The target is the PTS lactose/cellobiose transporter subunit IIA from Enterococcus asini.

Target sequence: MENDIMQIIAFAGNARSLALKSIRAAKTGGEPEAASQLWQAQQDLKIAQKAHQRLLCQGATNELTFSLFLLHGEDHLMGALTTIDLAKELIDLYAMQNQLQQALEKLKEGESV

Starting nanobody, numbered sequentially along the chain: QVQLVESVGGLVQPGDSLRLSCAASGPTSGIKSMAWFRQVPGKEREFVSHIYSDGTTIYADSVEGRFTISRDSAKRTVYLQMNTLAPEDTAAYYCAAVNYFSVRFPEPEIYSSWGQGTLVTVSS

Here is the predicted structure of the unmutated complex.
């Protein structure tokens, strides 16, 4: 069904875009903003995954034919999945880095006496 | 350690509202965020809502628009306002806290402190 392929492309694309924005927010110390954007990315991914599951069900009845359009949809879905998985790790790293930098600044202030 | 105590839940009817509270005590200055989870017997704990120290809130899809998480910064208390309750909302509700930032807020494993839980029953 072409509507399901279009849903995958649109929602996976938006999920990937939001995941990238979340990484940038975390990089600049906007940690709660990053969390909100990543959560939104995951909700959009769920919509794309549901559309993908409907296509898989159609494939089980031999109604699904190979096309470049279908392949493009699969690429968008996999791109979003991978980007979200990596965004979680990168945001954790930025949060740890920000915590360590704050701790270091406290130690330097204590030593300035 | 941080100790969390939930308010008494209750028995309500479909469509009713109920407000839960969770008071934190002990070394609470390190708390970065707090959350509510719920658990139906025989099932895994389910994320409900999360609030960061700056007031940013996040909700599970199943409760968004019906539930509101908030906090009273003067008292180190978090609240869960539950509106339009349905039988599917029947569960033990748990308050949780974590002392570092994480985007893995739906994952119970990140939380270092948990309340004892309080039962909310929505009869049909």
């Amino acid at each position: 069904m072409e509507n399901d392929i279009m849903q995958i492309i649109a929602f996976a694309g938006n999920a990937r875009s939001l995941a990238l924005k979340s990484i940038r927010a975390a990089k600049t110390g906007g940690e709660p903003e990053a969390a909100s954007q990543l959560w939104q990315a995951q909700q959009d991914l769920k919509i794309a995954q549901k559309a993908h599951q409907r296509l898989l069900c159609q494939g089980a009845t031999n109604e699904l034919t190979f096309s470049l359009f279908l392949l493009h949809g699969e690429d968008h879905l996999m791109g979003a999945l991978t980007t979200i998985d990596l965004a979680k790790e990168l945001i954790d790293l930025y949060a740890m880095q920000n915590q360590l930098q704050q701790a270091l600044e406290k130690l330097k202030e204590g030593e300035s006496v | 350690q941080v100790q969390l105590v939930e308010s008494v839940g209750g028995l309500v009817q479909p469509g009713d509202s109920l407000r839960l509270s969770c008071a934190a005590s002990g070394p609470t200055s390190g708390i970065k965020s707090m959350a509510w989870f719920r658990q139906v017997p025989g099932k895994e704990r389910e994320f409900v809502s999360h609030i960061y120290s700056d007031g940013t809130t996040i909700y599970a899809d199943s409760v968004e628009g019906r539930f509101t998480i908030s906090r009273d910064s003067a008292k180190r208390t978090v609240y869960l306002q539950m509106n339009t309750l349905a039988p599917e909302d029947t569960a033990a509700y748990y308050c949780a806290a974590v002392n570092y930032f994480s985007v893995r807020f739906p994952e119970p494993e990140i939380y270092s402190s948990w309340g004892q839980g309080t039962l909310v029953t929505v009869s049909s």

All structures and mutational effects here came from comparing computed models, and none was measured.

## Mutant 1: Ser102Asp

Ser102Asp was strongly disfavored by the calculation. In the starting design, which served as the first template, Ser102 of CDR3 just grazed the target's Asp92. The mutant gave no reliable binding pose, plausibly because it brought two negatively charged side chains together.

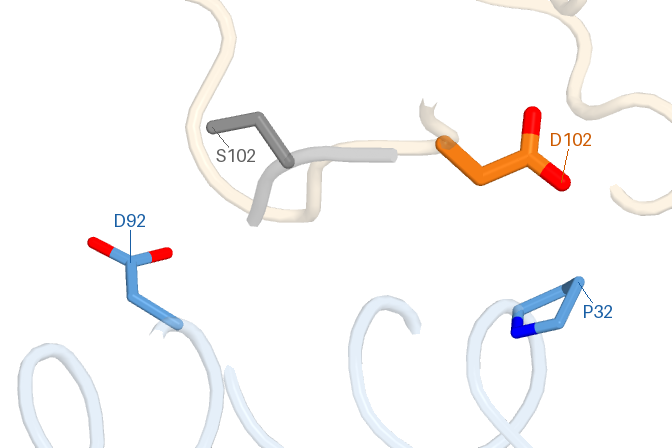
Ser102Asp overlaid on the template's pose, with the old side chain in gray, the new one in orange and target residues Pro32 and Asp92 in blue. The close-ups each come from a single predicted structure, whose polar contacts are dashed; only those that persist from model to model count as bonds in the text.

## Mutant 2: Val98Ala+Ser102Thr+Pro106Thr

By the model, Val98Ala+Ser102Thr+Pro106Thr was more likely to bind, and it became the template. All three mutations lay in CDR3. Position 98 had no consistent target contact before or after, and Thr106 rested against the target's Trp39 as proline had.

Thr102 now hydrogen-bonded to the target's Asp92, as did the backbone of neighboring Val103, although the binder's Phe101 lost contact with target Ala35. Threonine keeps serine's hydroxyl and adds a methyl group that may help orient it. That could explain the gain, but the three mutations were not tested separately.

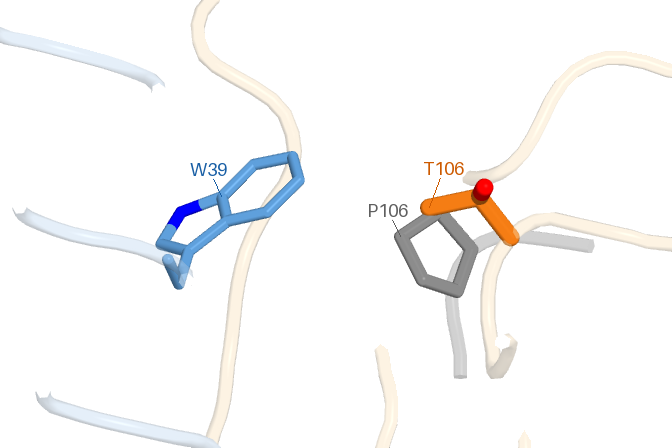
Pro106Thr beside the target's Trp39.

## Mutant 3: Lys32Tyr+Tyr59Gln+Phe105Tyr

Lys32Tyr+Tyr59Gln+Phe105Tyr was expected to hurt. In CDR1, Tyr32 formed a hydrogen bond to target Glu31, where lysine had only brushed target Gln99, and the binder's Phe101 regained target Ala35. However, the hold on the target's Trp39 loosened. Position 59 in CDR2 lost its backbone hydrogen bond to it, Tyr105 in CDR3 only skimmed it and target Gln42, and Thr106 no longer lay against it. These losses may have outweighed the new bond.

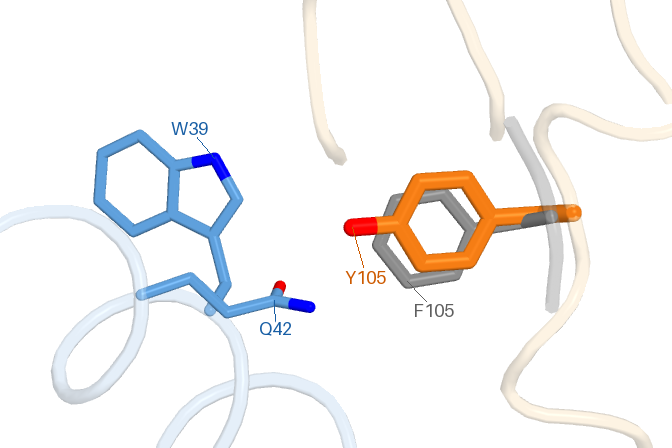
Phe105Tyr with target residues Trp39 and Gln42.

## Mutant 4: Thr102Val

Thr102Val made binding much less likely in the model. Valine has nearly the shape of threonine but no hydroxyl, so it could not keep the hydrogen bond to target Asp92. The binder's Val103 also lost its backbone bond to Asp92 and its contacts with target Leu38 and Lys88, while Phe101 picked up target Pro32. The hydroxyl therefore seemed to anchor this whole stretch of CDR3.

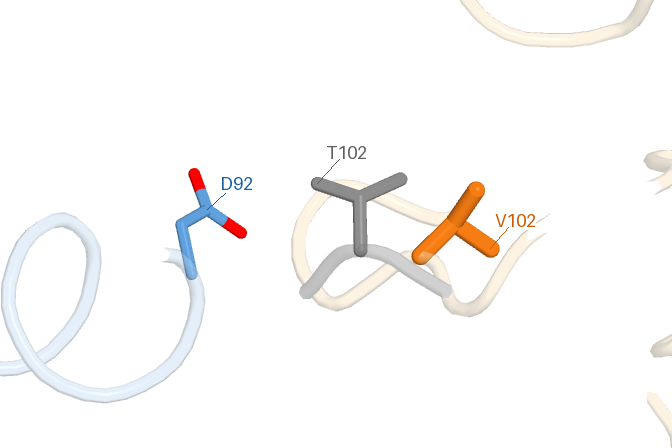
Thr102Val next to the target's Asp92.

## Mutant 5: Tyr59Trp+Thr102Asn+Arg104Asn

The calculation heavily disfavored Tyr59Trp+Thr102Asn+Arg104Asn. Trp59 lacked the backbone bond to target Trp39. Asn102, though polar, found no stable partner, and Val103's backbone bond to target Asp92 disappeared too. In CDR3, Asn104 gave up arginine's salt bridge to target Glu89 for a glancing contact with target Lys88. Phe101 regained target Ala35, but with so many losses, no single mutation could be blamed.

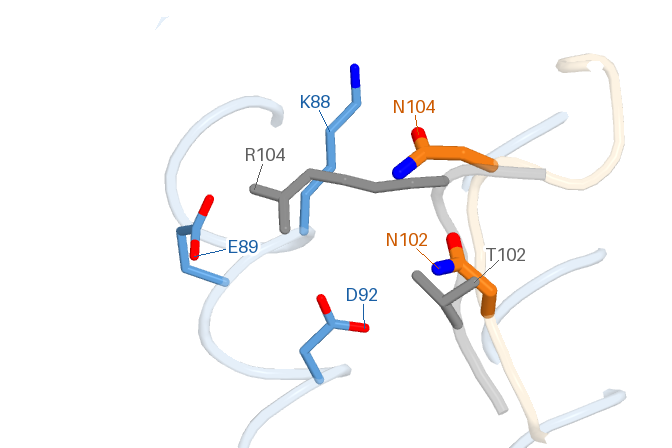
Arg104Asn and Thr102Asn with target residues Lys88, Glu89 and Asp92.

## Mutant 6: Asp54Ile

Asp54Ile was expected to hurt badly. Asp54 of CDR2 had sat against the target's Pro32, and with isoleucine the model could not place the nanobody with confidence. The contacts did not explain this, since a nonpolar side chain might seem to suit proline. Aspartate often stabilizes tight turns, so it may have been supporting the loop itself.

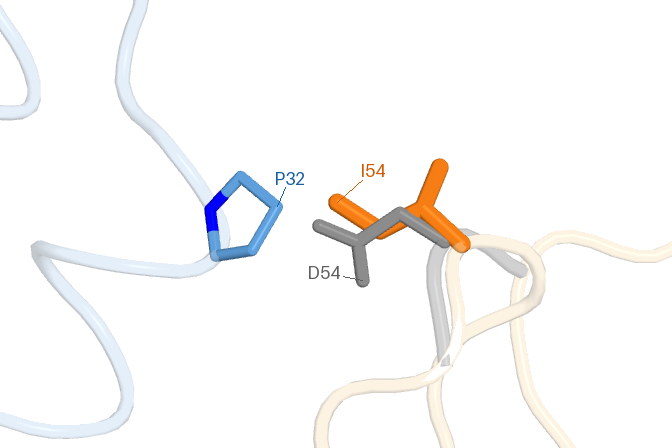
Asp54Ile near the target's Pro32.

## Mutant 7: Thr56Glu+Tyr59Asp+Phe105Trp

Thr56Glu+Tyr59Asp+Phe105Trp was far less likely to bind, by the model. In the template, Thr56 of CDR2 touched target Pro32, while Tyr59 and Phe105 both engaged target Trp39. No dependable pose emerged for the mutant. Two added negative charges or a bulkier ring beside Trp39 could each have been responsible.

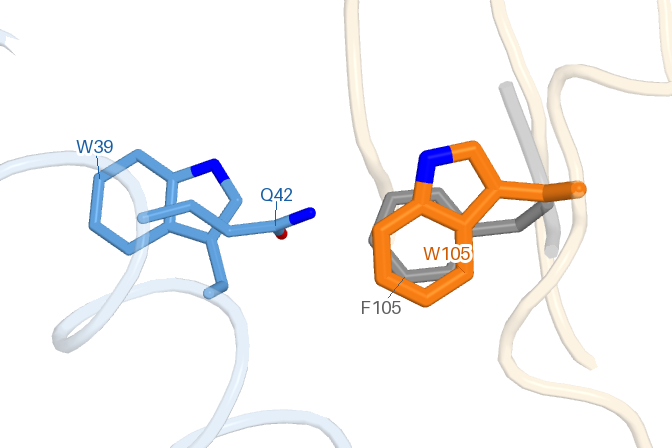
Phe105Trp with target residues Trp39 and Gln42.

## Mutant 8: Phe101Tyr

The calculation went sharply against Phe101Tyr. Phe101 of CDR3 had nestled among the target's Glu31, Ile91 and Ala95, and adding a single hydroxyl left the model without a convincing pose. The site may have lacked room for the extra atom, or a partner to compensate for burying it.

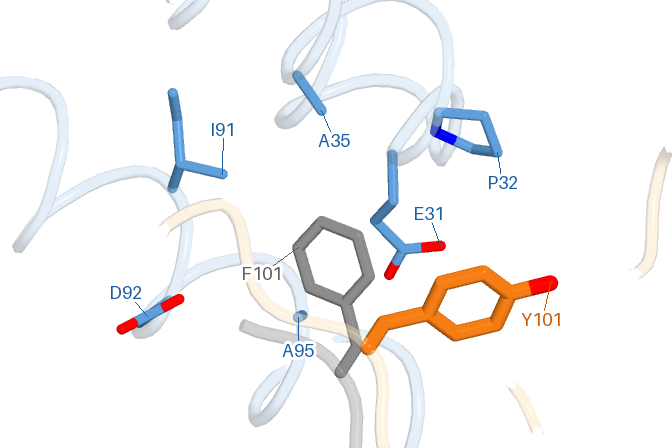
Phe101Tyr among target residues Glu31, Pro32, Ala35, Ile91, Asp92 and Ala95.

## Mutant 9: Phe101Ala

Phe101Ala greatly lowered the modelled likelihood of binding. It removed the ring that had reached target Glu31, Ile91 and Ala95, and again no reliable pose was found. Avoiding a polar group was evidently not enough, and the site probably also needed filling.

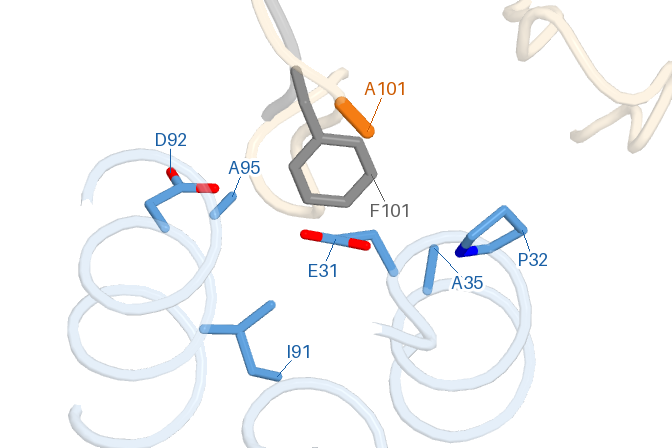
Phe101Ala with the target's Glu31, Pro32, Ala35, Ile91, Asp92 and Ala95.

## Mutant 10: Ile58Leu+Thr102Ile+Phe105Lys

Ile58Leu+Thr102Ile+Phe105Lys was strongly disfavored in the prediction, and its placement was uncertain. Ile58 of CDR2 had covered target Ala35 and Trp39. Besides reshaping that side chain, the mutant removed the hydroxyl bonded to target Asp92 and put a charge where Phe105 had met Trp39. Judging by Thr102Val, losing the hydroxyl might have been enough.

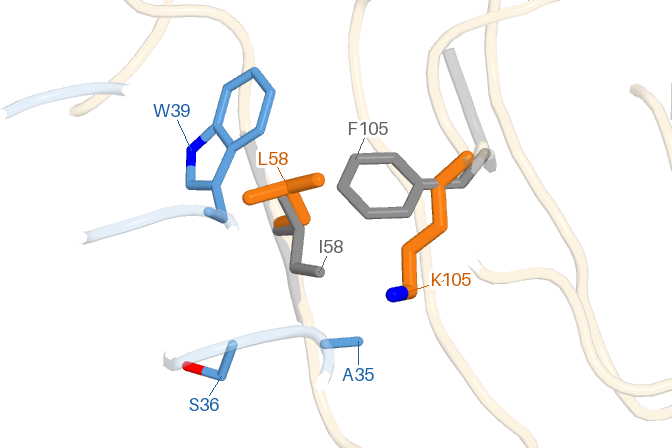
Ile58Leu and Phe105Lys overlaid on the template's pose, with target residues Ala35, Ser36 and Trp39.

## Mutant 11: Thr57Ala

Thr57Ala left the predicted binding essentially unchanged and was not adopted. Although its CDR2 neighbors met the target, position 57 made no lasting contact as either residue, which probably explained its indifference.

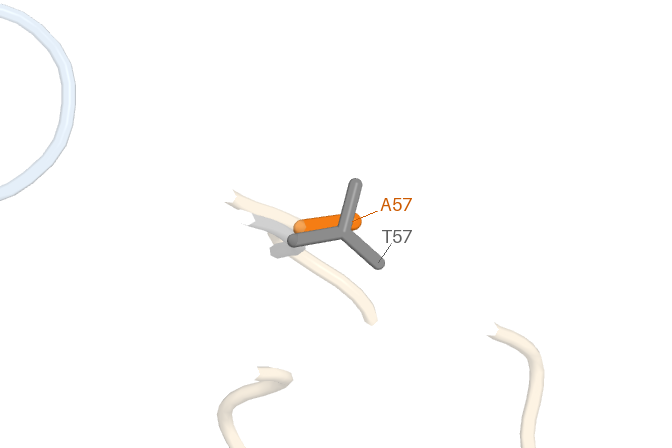
Thr57Ala, with no target residue close enough to be drawn.

## Mutant 12: Arg104Phe

Arg104Phe was favored by the calculation and became the new template. The salt bridge to target Glu89 was lost, but the phenyl ring lay across target Lys88, Glu89 and Asp92, and the binder's Phe101 added a contact with target Pro32. Charged side chains have nonpolar carbon stems on which a ring can rest. That broader contact may have been worth more than the salt bridge, since ion pairs on a surface compete with water.

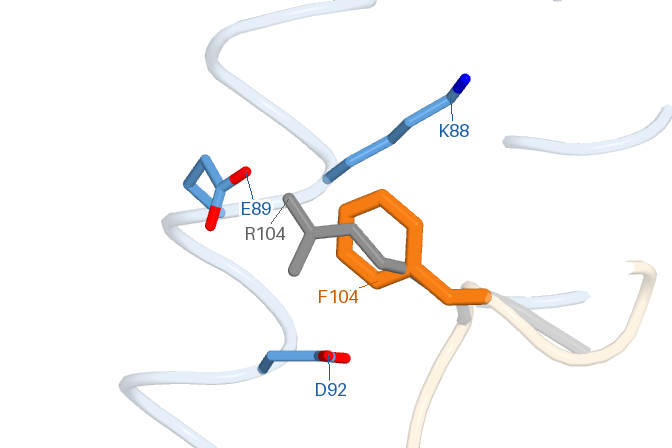
Arg104Phe with target residues Lys88, Glu89 and Asp92.

## Mutant 13: Phe101Ile

A large drop in the predicted chance of binding followed Phe101Ile. Phenylalanine had spanned the target's Glu31, Pro32, Ile91 and Ala95, whereas isoleucine reached only Ala95. Together with the tyrosine and alanine results, this suggested that the site needed the length and flat shape of an unsubstituted phenyl ring.

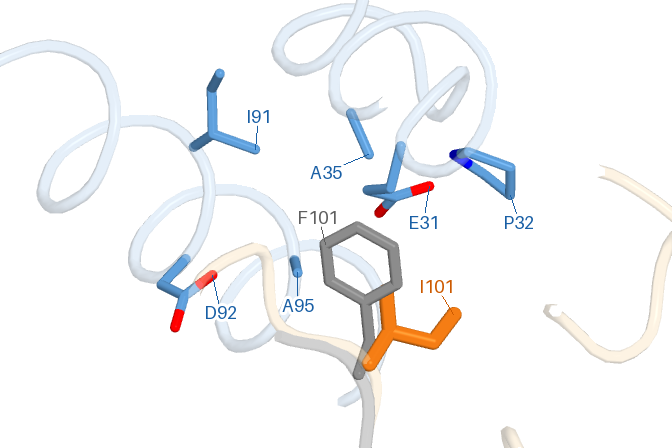
Phe101Ile amid target residues Glu31, Pro32, Ala35, Ile91, Asp92 and Ala95.

## Mutant 14: Asp54Thr+Tyr59Trp+Thr102Val

Asp54Thr+Tyr59Trp+Thr102Val was expected to hurt severely, and the model settled on no pose. The replaced residues had contacted target Pro32, Trp39 and Asp92, respectively. Because Thr102Val had been very damaging alone, the result said little about the two CDR2 mutations.

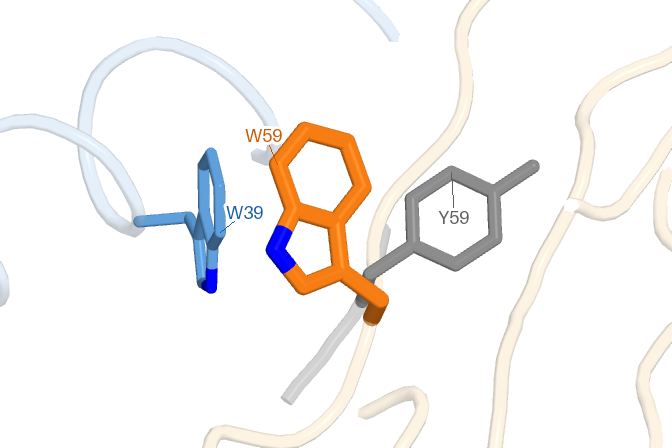
Tyr59Trp beside the target's Trp39.

## Mutant 15: Tyr52Glu

By the model, Tyr52Glu was much less likely to bind. The CDR2 tyrosine had leaned on the target's Pro32 and Ala35, and glutamate yielded no trustworthy pose. Both target residues are small and nonpolar, so they probably suited an aromatic face far better than a carboxylate.

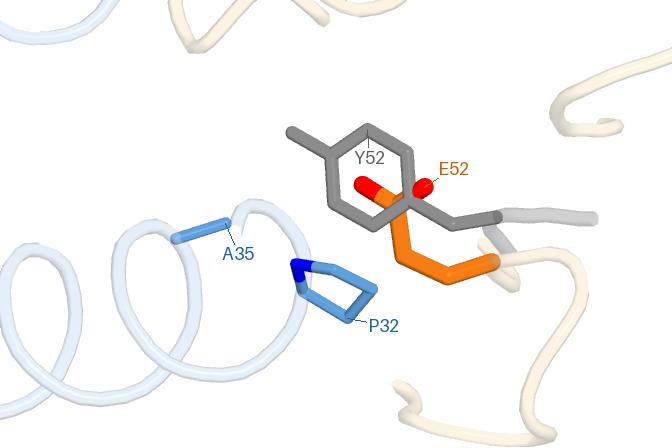
Tyr52Glu with target residues Pro32 and Ala35.

## Mutant 16: Ile58Phe

Ile58Phe was expected to help, and it was carried into the template. Phenylalanine kept the contacts with target Ala35 and Trp39 and extended to target Ser36. Elsewhere, the binder's framework Phe47 lost its contact with Trp39, Tyr59 lost its backbone bond to the same residue, and Thr56 eased away from target Pro32. A broad ring fitted against the helix apparently more than made up for these losses.

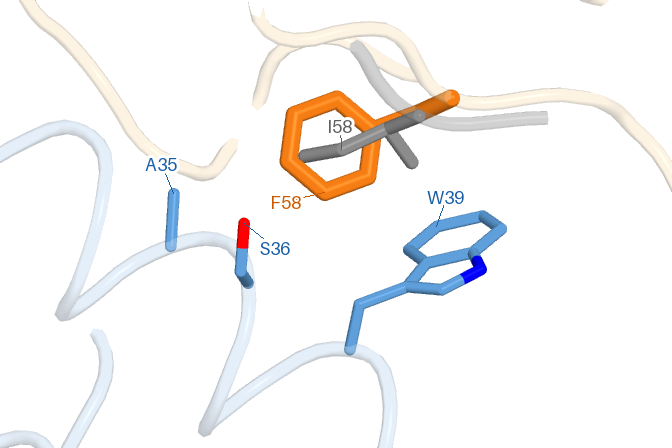
Ile58Phe with target residues Ala35, Ser36 and Trp39.

## Mutant 17: Thr56Asn+Tyr59Val+Phe104Trp

The calculation disfavored Thr56Asn+Tyr59Val+Phe104Trp. Asn56 turned faint contacts into hydrogen bonds with target Ser36 and the backbone of target Pro32, while position 59 remained marginal at target Trp39. Trp104, however, kept only Lys88 of the three target residues that phenylalanine had covered, and the binder's Tyr52 slipped off Pro32. As with mutant 3, new hydrogen bonds did not seem to repay lost packing.

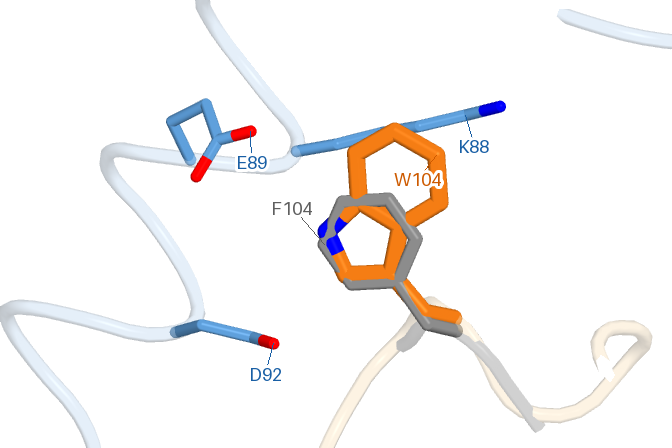
Phe104Trp with target residues Lys88, Glu89 and Asp92.

## Mutant 18: Tyr52Pro+Asp54Asn+Thr102Arg

Tyr52Pro+Asp54Asn+Thr102Arg was far less likely to bind in the model, which found no credible pose. Both CDR2 mutations altered residues that had touched target Pro32, and proline also restricts the backbone. Arginine could in principle pair with target Asp92, but it may have been too long for threonine's place. The three effects could not be separated.

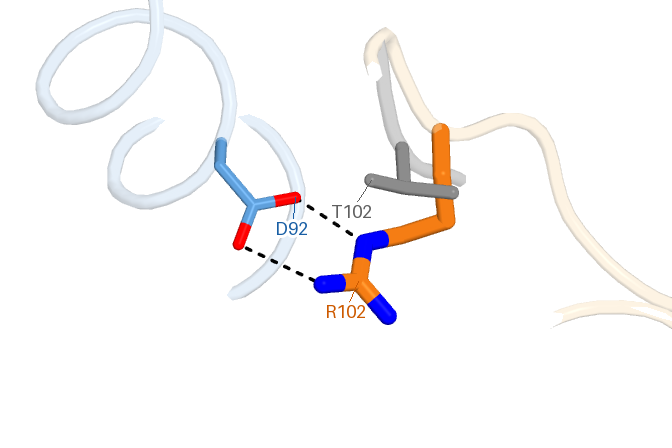
Thr102Arg next to the target's Asp92.

## Mutant 19: Phe58Leu+Phe101Leu+Thr102Ala

Phe58Leu+Phe101Leu+Thr102Ala was expected to do great harm, and its pose was unresolved. It removed the ring on target Ala35, Ser36 and Trp39, the ring on target Glu31, Ile91 and Ala95, and the hydroxyl bonded to target Asp92. Earlier single mutants suggested that each of these features mattered.

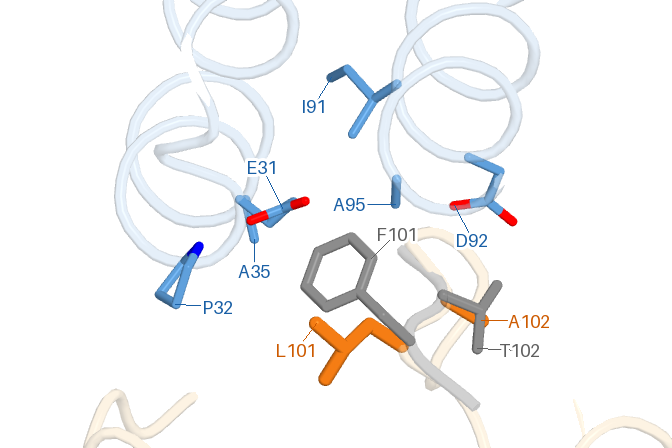
Phe101Leu and Thr102Ala overlaid on the template's pose, with target residues Glu31, Pro32, Ala35, Ile91, Asp92 and Ala95.

## What the target wants from a binder

The best design was mutant 16, carrying Ile58Phe+Val98Ala+Ser102Thr+Arg104Phe+Pro106Thr. The model placed it confidently and rated it far more likely to bind than the starting nanobody.

Final sequence: QVQLVESVGGLVQPGDSLRLSCAASGPTSGIKSMAWFRQVPGKEREFVSHIYSDGTTFYADSVEGRFTISRDSAKRTVYLQMNTLAPEDTAAYYCAAANYFTVFFTEPEIYSSWGQGTLVTVSS

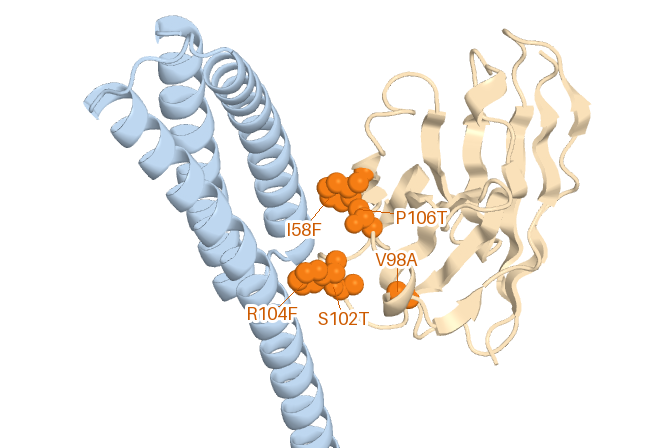
The final complex, with the target in pale blue, the nanobody in pale orange and the side chains that differ from the start as orange spheres.

The predictions favored a binder that covered this helical surface with aromatic rings and anchored itself at the target's Asp92. In CDR3, that meant phenylalanine at 101 against target Glu31, Ile91 and Ala95, and a small hydroxyl-bearing residue at 102, threonine in the best design. Val103 added a backbone bond to Asp92 and lay against target Ala35, Leu38, Lys88 and Ile91. At 104, phenylalanine was preferred to arginine, despite the charges on target Lys88, Glu89 and Asp92.

On the other side of the site, the predictions favored Tyr52 and Asp54 at target Pro32, and phenylalanine at 58 along target Ala35, Ser36 and Trp39. The binder's Phe105 and Thr106 also rested on Trp39, and its framework Asp61 formed a salt bridge with target Lys46, though none of these was tested alone.

The calculations argued against putting an acid at binder position 52 or 102, removing the hydroxyl at 102, replacing Asp54 with isoleucine, or exchanging Phe101 for a smaller or more polar side chain. Mutants that gained hydrogen bonds at the edge of the site while losing packing on target Trp39 or Pro32 were also disfavored.